Researcher: The target is a DUF695 domain-containing protein from Hymenobacteraceae.

Target sequence: MKIEKLKMELGAPEYGWLPVKLTFGDFDLQFKASDVPANPIDQLITSLRNVIKGINTEVWWHLEPEGYYFEFERISDKYRFKISFEDSDNTQRKEFFELDGDFKSVILPIYRAIVKFIAQPHNPYNWPQTNKLEAEELVGLVKEIKTT

Starting minibinder: MARTEEEEFRELSREARRLIAELERRFGDADPAVRRQLGFYRAGLARIEEDGENPEALARLVFKLDRLRAALR

Predicted starting complex, target first:
Amino acid sequence: MKIEKLKMELGAPEYGWLPVKLTFGDFDLQFKASDVPANPIDQLITSLRNVIKGINTEVWWHLEPEGYYFEFERISDKYRFKISFEDSDNTQRKEFFELDGDFKSVILPIYRAIVKFIAQPHNPYNWPQTNKLEAEELVGLVKEIKTT
Amino acid sequence: MARTEEEEFRELSREARRLIAELERRFGDADPAVRRQLGFYRAGLARIEEDGENPEALARLVFKLDRLRAALR
Repeated sequence: MKIEKLKMELGAPEYGWLPVKLTFGDFDLQFKASDVPANPIDQLITSLRNVIKGINTEVWWHLEPEGYYFEFERISDKYRFKISFEDSDNTQRKEFFELDGDFKSVILPIYRAIVKFIAQPHNPYNWPQTNKLEAEELVGLVKEIKTT
Repeated sequence: MARTEEEEFRELSREARRLIAELERRFGDADPAVRRQLGFYRAGLARIEEDGENPEALARLVFKLDRLRAALR
């Protein structure tokens, strides 16, 4: 029996463009996200911290001028992850992916991608610095969950 | 000889403004997607300038503006 697993990969950024890949079974999403107007990695870190605490959140991946939205929701002890697309006319946001699961199946794969990304040195001409305090708080929160 | 960070920042800021003005003049009225994209670049420029002399952030923005100009001809 095949078990579908969420996997996120963050590539090497170049002049403010970050390659992002997300897979789940036959679903395969790839894009490059801008650091303008704001760093989406910081948004992702904040979003995971908040959704673990029960606060619904989203991340805006700006493709200039289109965008993707990663939306996170906690329902009891389960998590819902949705992806929506917004076209260049900014007239409609359309959902095209949804995944329900536990912490291990939804949050942890995304968390692992973040940790791998921030562990790498990034040239400041290629990508802005991660908010270290926010990242350390997320790491602590995840460690607490994994030990209880 | 070698430019200071402050000189580099000012030169990049002038270049970003020049590119935004050029693109707005050429495409801003006719193309709503370009107008929206330039709005984001103006906001990004304003934030970078408020945050101080970070030439790396400004270089990233200039690169994006150059790429947009090349794509639009």

All structures and binding outcomes here come from computation, not measurement.

The first design mutates the binder's glutamine 37 to lysine. What happens?

Modeller: Gln37, in helix 2, rests against target Glu64 and hydrogen-bonds to its backbone. Predicted binding is essentially unchanged. Lysine trades those contacts for one with target Pro65, and the starting design remains the template.

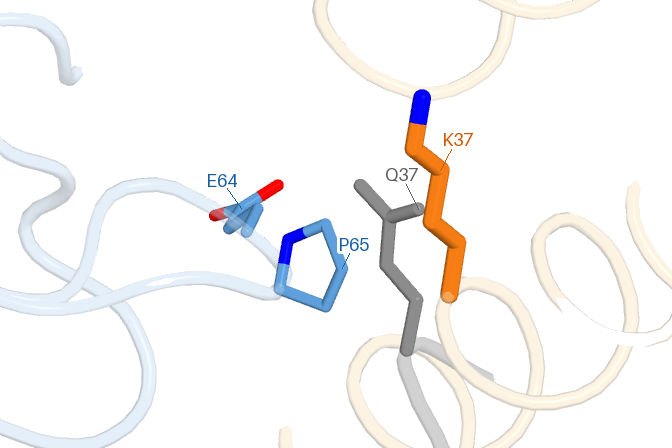
Glutamine 37 to lysine near target Glu64 and Pro65, with the old side chain gray, the new one orange and target residues blue. In every panel, a dashed line is a polar contact in that particular model; only those that persist from model to model count as bonds in the text.

Researcher: What about arginine 60 to aspartate with lysine 64 to leucine, in helix 3?

Modeller: Binder Arg60 lies against target Tyr15 and Tyr125 through Pro128, hydrogen-bonds to the Pro124 backbone and forms a salt bridge with Asp35. Binder Lys64 touches target Gly16, Trp17 and Val36, hydrogen-bonds to Ser34 and the Gly16 backbone, and pairs with Asp35 and Glu64. The mutations are predicted to impair binding severely. No reliable pose emerges, probably because an acidic patch loses its positive partners.

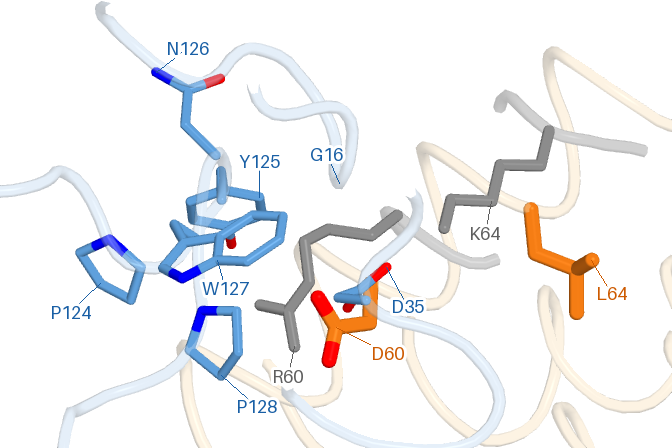
Arginine 60 to aspartate and lysine 64 to leucine, overlaid on the template's pose near target Gly16, Asp35 and Pro124 through Pro128.

Researcher: And alanine 33 to glutamine?

Modeller: Ala33, in helix 2, only grazes target Pro65 and Ser88. The prediction stays level, and glutamine makes the same faint contacts.

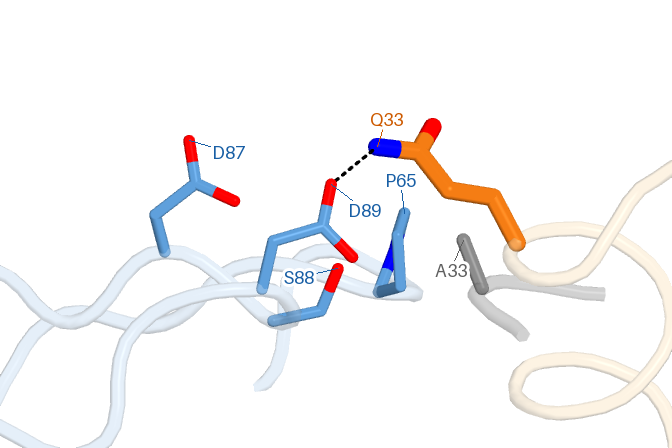
Alanine 33 to glutamine near target Pro65, Asp87, Ser88 and Asp89.

Researcher: Suppose that mutation comes with glutamine 37 to methionine.

Modeller: Ala33 sits at the fringe, while Gln37 bonds to the backbone of target Glu64. Predicted binding holds steady. Gln33 stays peripheral, and Met37 lies against target Glu64 and Pro65, perhaps offsetting the lost hydrogen bond.

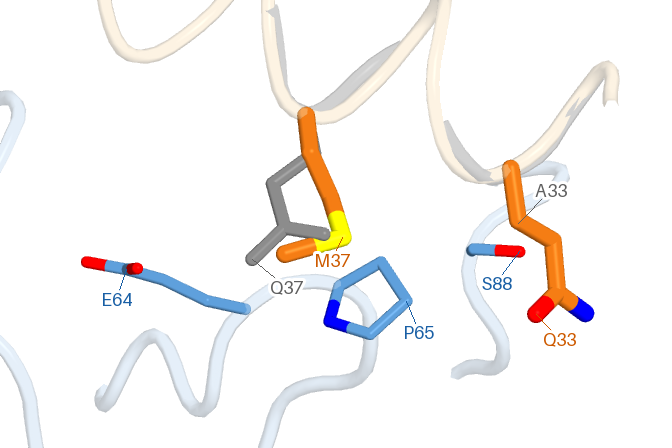
Alanine 33 to glutamine and glutamine 37 to methionine near target Glu64, Pro65 and Ser88.

Researcher: What does glutamate 8 to glutamine do?

Modeller: Glu8, in helix 1, brushes target Tyr125. No real change in binding is predicted. Glutamine is equally marginal, so this charge seems unimportant.

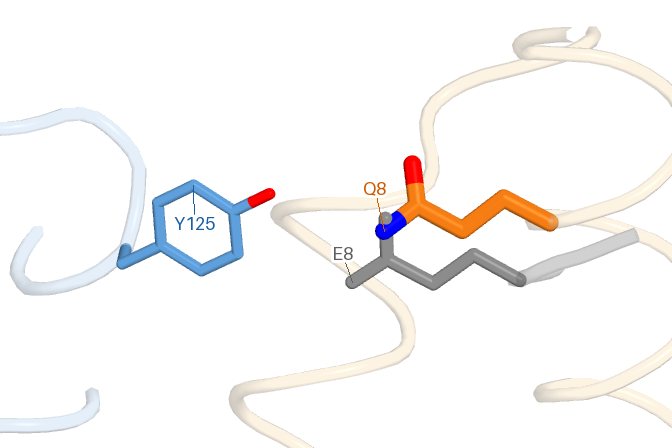
Glutamate 8 to glutamine near target Tyr125.

Researcher: And arginine 47 to glutamate?

Modeller: Arg47, in helix 2, hydrogen-bonds to the backbone of target Pro37. Reversing the charge leaves predicted binding about the same. Glutamate loses that bond, while binder Arg36 gains a salt bridge with target Glu86, possibly compensating.

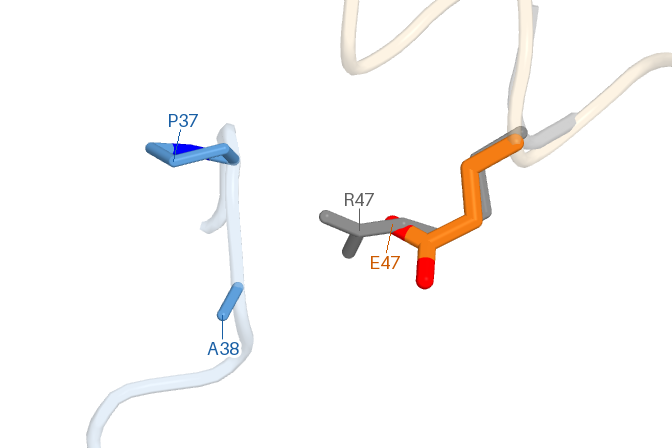
Arginine 47 to glutamate near target Pro37 and Ala38.

Researcher: How does lysine 64 to asparagine fare?

Modeller: Binder Lys64 bridges target Asp35 and Glu64 and bonds to Gly16 and Ser34. This mutation alone is predicted to impair binding greatly. No dependable pose remains. Asparagine is polar, but presumably lacks the reach and charge this site needs.

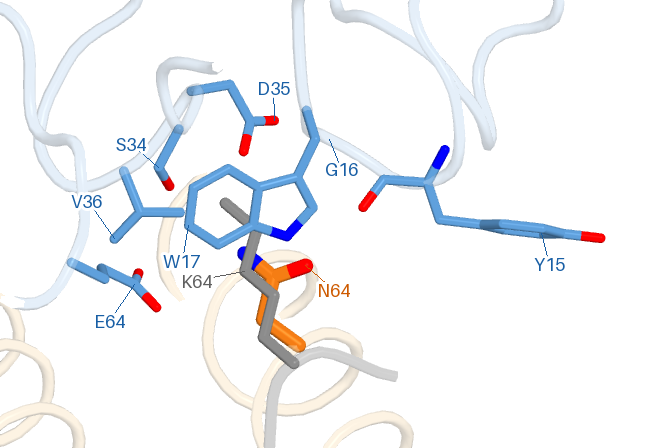
Lysine 64 to asparagine near target Tyr15 through Trp17, Ser34 through Val36, and Glu64.

Researcher: What about phenylalanine 63 to histidine?

Modeller: Phe63, in helix 3, leans on target Tyr15. Histidine is predicted to improve binding, and this design becomes the template. The Tyr15 contact persists, and binder Arg67 now meets target Trp17. A smaller, more polar ring may let the helix settle better, though the contacts don't establish that.

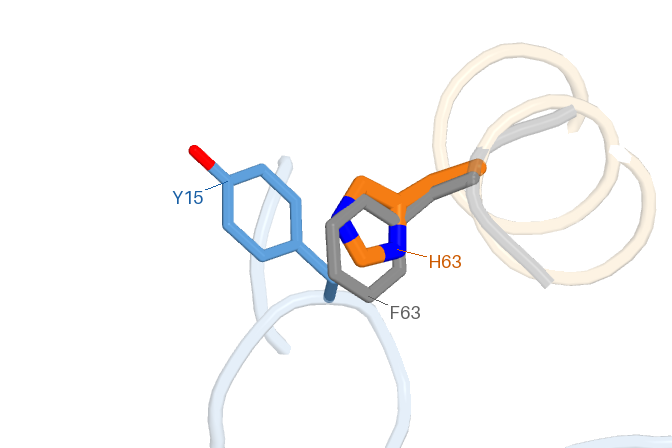
Phenylalanine 63 to histidine beside target Tyr15.

Researcher: Next is phenylalanine 40 to tyrosine with alanine 43 to isoleucine.

Modeller: In helix 2, Phe40 sits against target Trp60 and His62, while Ala43 has no steady contact. The pair is predicted to improve binding and carries forward. Tyr40 keeps both ring contacts, and both new residues reach target Pro37. Covering that nonpolar proline plausibly helps, but neither mutation can be credited separately.

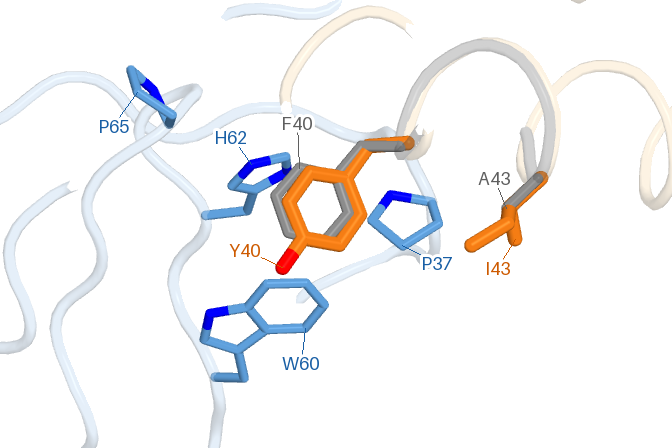
Phenylalanine 40 to tyrosine and alanine 43 to isoleucine near target Pro37, Trp60, His62 and Pro65.

Researcher: Then tyrosine 40 to leucine with arginine 67 to isoleucine?

Modeller: Tyr40 spans target Pro37, Trp60 and His62, and Arg67, in helix 3, now only skims Trp17. Together the mutations are predicted to impair binding, so the template stays. Leu40 retains only His62, and Ile67 makes no lasting contact. Binder Tyr41 also loses target Val36, although Gln37 regains its backbone bond to target Glu64. Leucine may cover too little surface, but position 67 could contribute.

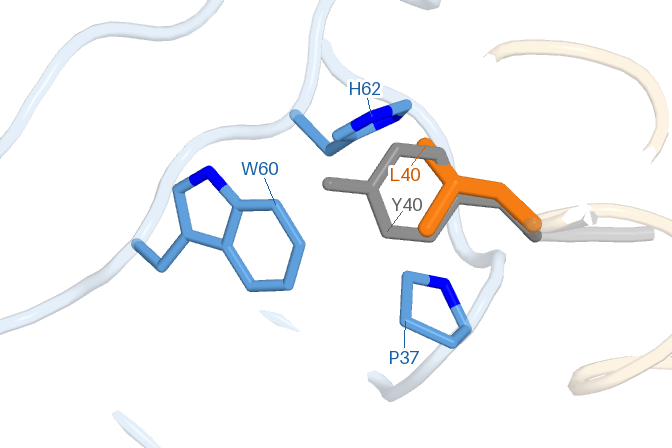
Tyrosine 40 to leucine near target Pro37, Trp60 and His62.

Researcher: What of glutamate 8 to arginine with arginine 60 to tyrosine?

Modeller: Glu8 hardly reaches target Tyr125, whereas Arg60 lines that loop and pairs with Asp35. The design is predicted to impair binding sharply. Its pose is uncertain. Tyrosine cannot form the salt bridge, making position 60 the likelier cause.

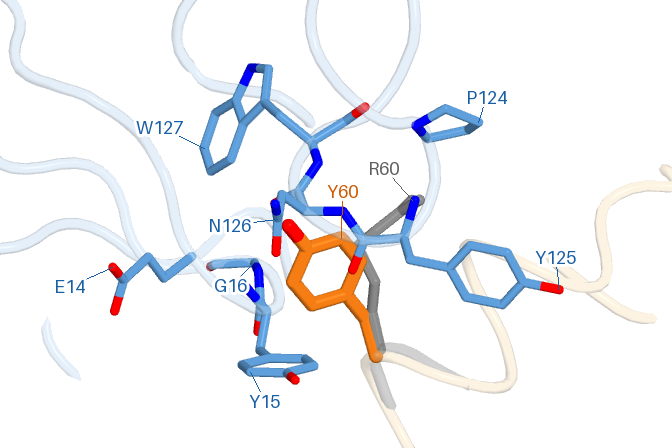
Arginine 60 to tyrosine, overlaid on the template's pose near target Glu14 through Gly16 and Pro124 through Trp127.

Researcher: And tyrosine 41 to tryptophan with arginine 60 to glycine?

Modeller: Tyr41, in helix 2, touches target Val36 and hydrogen-bonds to Glu64, while Arg60 links Asp35 with the Tyr125 loop. These mutations are predicted to impair binding heavily. No convincing complex forms. Glycine removes the side chain and may loosen the helix, which could mask whatever tryptophan does.

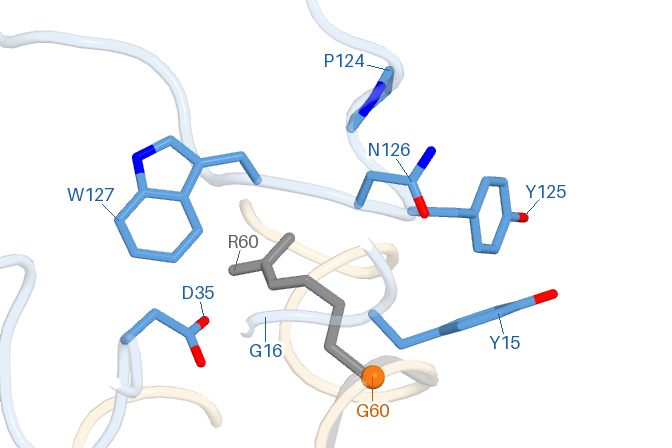
Arginine 60 to glycine, overlaid on the template's pose near target Tyr15, Gly16, Asp35 and Pro124 through Trp127.

Researcher: What if glycine 44 to tyrosine accompanies arginine 60 to glycine?

Modeller: Gly44, in helix 2, lightly touches target Val36 and Pro37, and Arg60 has the contacts just described. This too is predicted to impair binding severely, leaving no trustworthy pose. Tyrosine might crowd the interface, but losing arginine is the recurring feature.

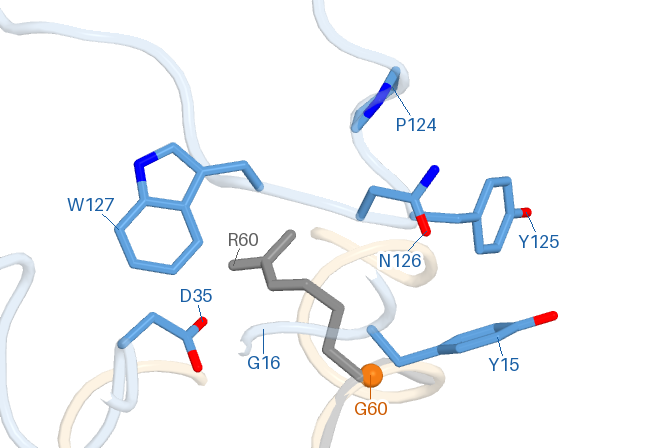
Arginine 60 to glycine in this design, overlaid on the template's pose near target Tyr15, Asp35 and Tyr125.

Researcher: How about glutamine 37 to arginine?

Modeller: In the template, Gln37 touches and hydrogen-bonds to target Glu64. Arginine is predicted to improve binding, giving a new template. It forms a salt bridge with Glu64 and also contacts target Pro65. Lysine made no such bridge on the earlier template, so arginine's reach and broad charged tip probably matter beyond charge alone.

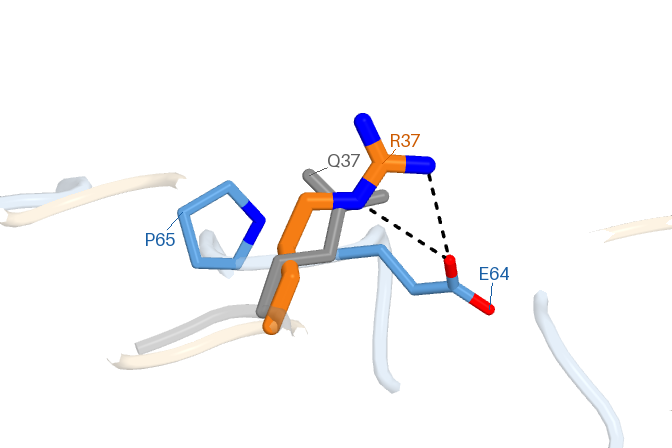
Glutamine 37 to arginine beside target Glu64 and Pro65.

Researcher: Now arginine 37 to lysine with isoleucine 43 to tyrosine?

Modeller: Arg37 pairs with target Glu64, and Ile43 rests on target Pro37. The combination is predicted to impair binding greatly and is dropped. Lys37 still touches Glu64 and Pro65, but a backbone hydrogen bond replaces the salt bridge. Tyr43 still meets Pro37, while binder Arg47 loses its bond there. The missing bridge and tyrosine's bulk may both contribute.

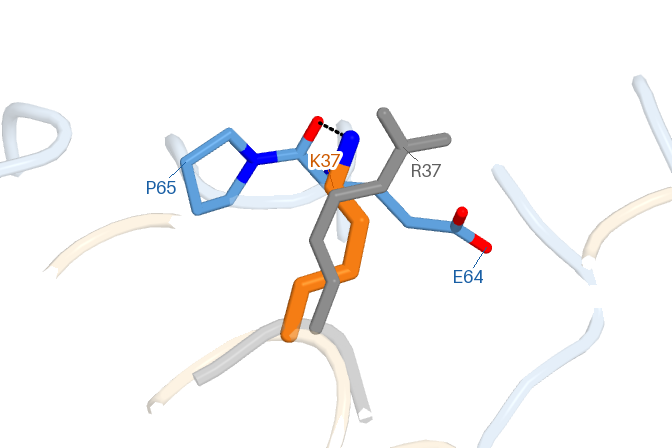
Arginine 37 to lysine beside target Glu64 and Pro65.

Researcher: What about arginine 36 to lysine with glutamate 56 to isoleucine?

Modeller: Arg36, in helix 2, touches target Pro65 and bonds to the Ser88 backbone. Glu56, in helix 3, lies against target Pro124 and Tyr125. The pair is predicted to improve binding and becomes the template. Lys36 keeps only Pro65, and Ile56 keeps both neighbors. Binder Arg60 adds target Gly16, while Arg47 loses its backbone bond. Isoleucine may suit those rings better than a carboxylate does, though neither mutation is isolated.

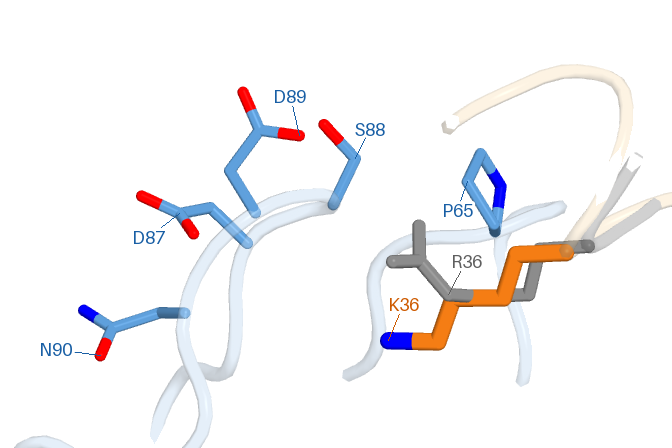
Arginine 36 to lysine near target Pro65 and Asp87 through Asn90.

Researcher: And tyrosine 40 to histidine with lysine 64 to methionine?

Modeller: Tyr40 covers target Pro37, Trp60 and His62, while Lys64 pairs with target Asp35 and Glu64. The mutations are predicted to impair binding drastically, so the template stands. No credible pose is found. Methionine has length but no charge, which fits the earlier losses at position 64, although His40 may share the blame.

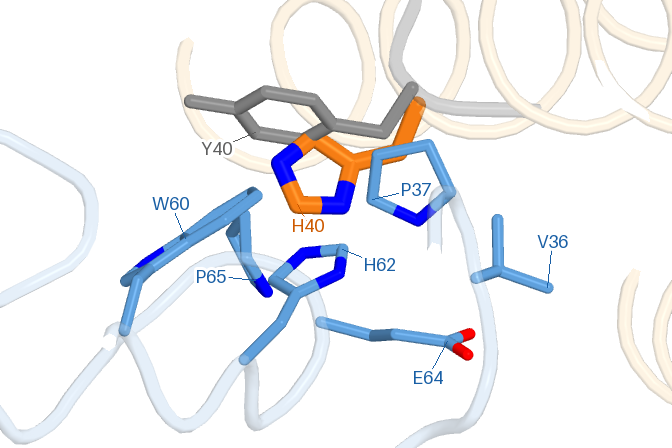
Tyrosine 40 to histidine, overlaid on the template's pose near target Val36, Pro37, Trp60, His62, Glu64 and Pro65.

Researcher: Which design is best overall?

Modeller: The one carrying Lys36, Arg37, Tyr40, Ile43, Ile56 and His63. It is predicted to bind far better than the start, with a confidently modelled interface.

Final sequence: MARTEEEEFRELSREARRLIAELERRFGDADPAVRKRLGYYRIGLARIEEDGENPIALARLVHKLDRLRAALR

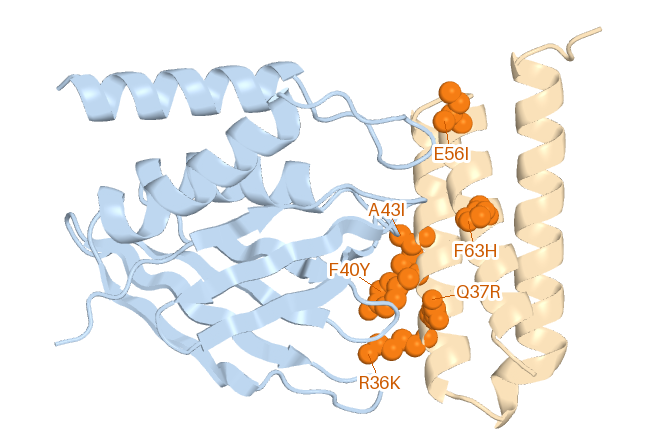
The final complex, with the target pale blue, the binder pale orange and side chains differing from the start as orange spheres.

Researcher: What does this target want from a binder?

Modeller: The predictions favor long, positive side chains facing target Asp35 and Glu64: binder Lys64, Arg60 and Arg37. Around them, they favor Tyr40 over target Trp60 and His62, Ile43 against Pro37, His63 against Tyr15, and Ile56 against Pro124 and Tyr125, although the support for positions 40, 43 and 56 comes from paired mutations. Binder Tyr41 also supplies a hydrogen bond to target Glu64, while positions 8, 33 and 47 tolerate the mutations tried singly.

Above all, the predictions argue against replacing Lys64 or Arg60. Every design doing so loses its reliable pose, though Arg60 never changes alone. More tentatively, they disfavor a smaller side chain at 40, a bulky ring at 43, and lysine in place of Arg37.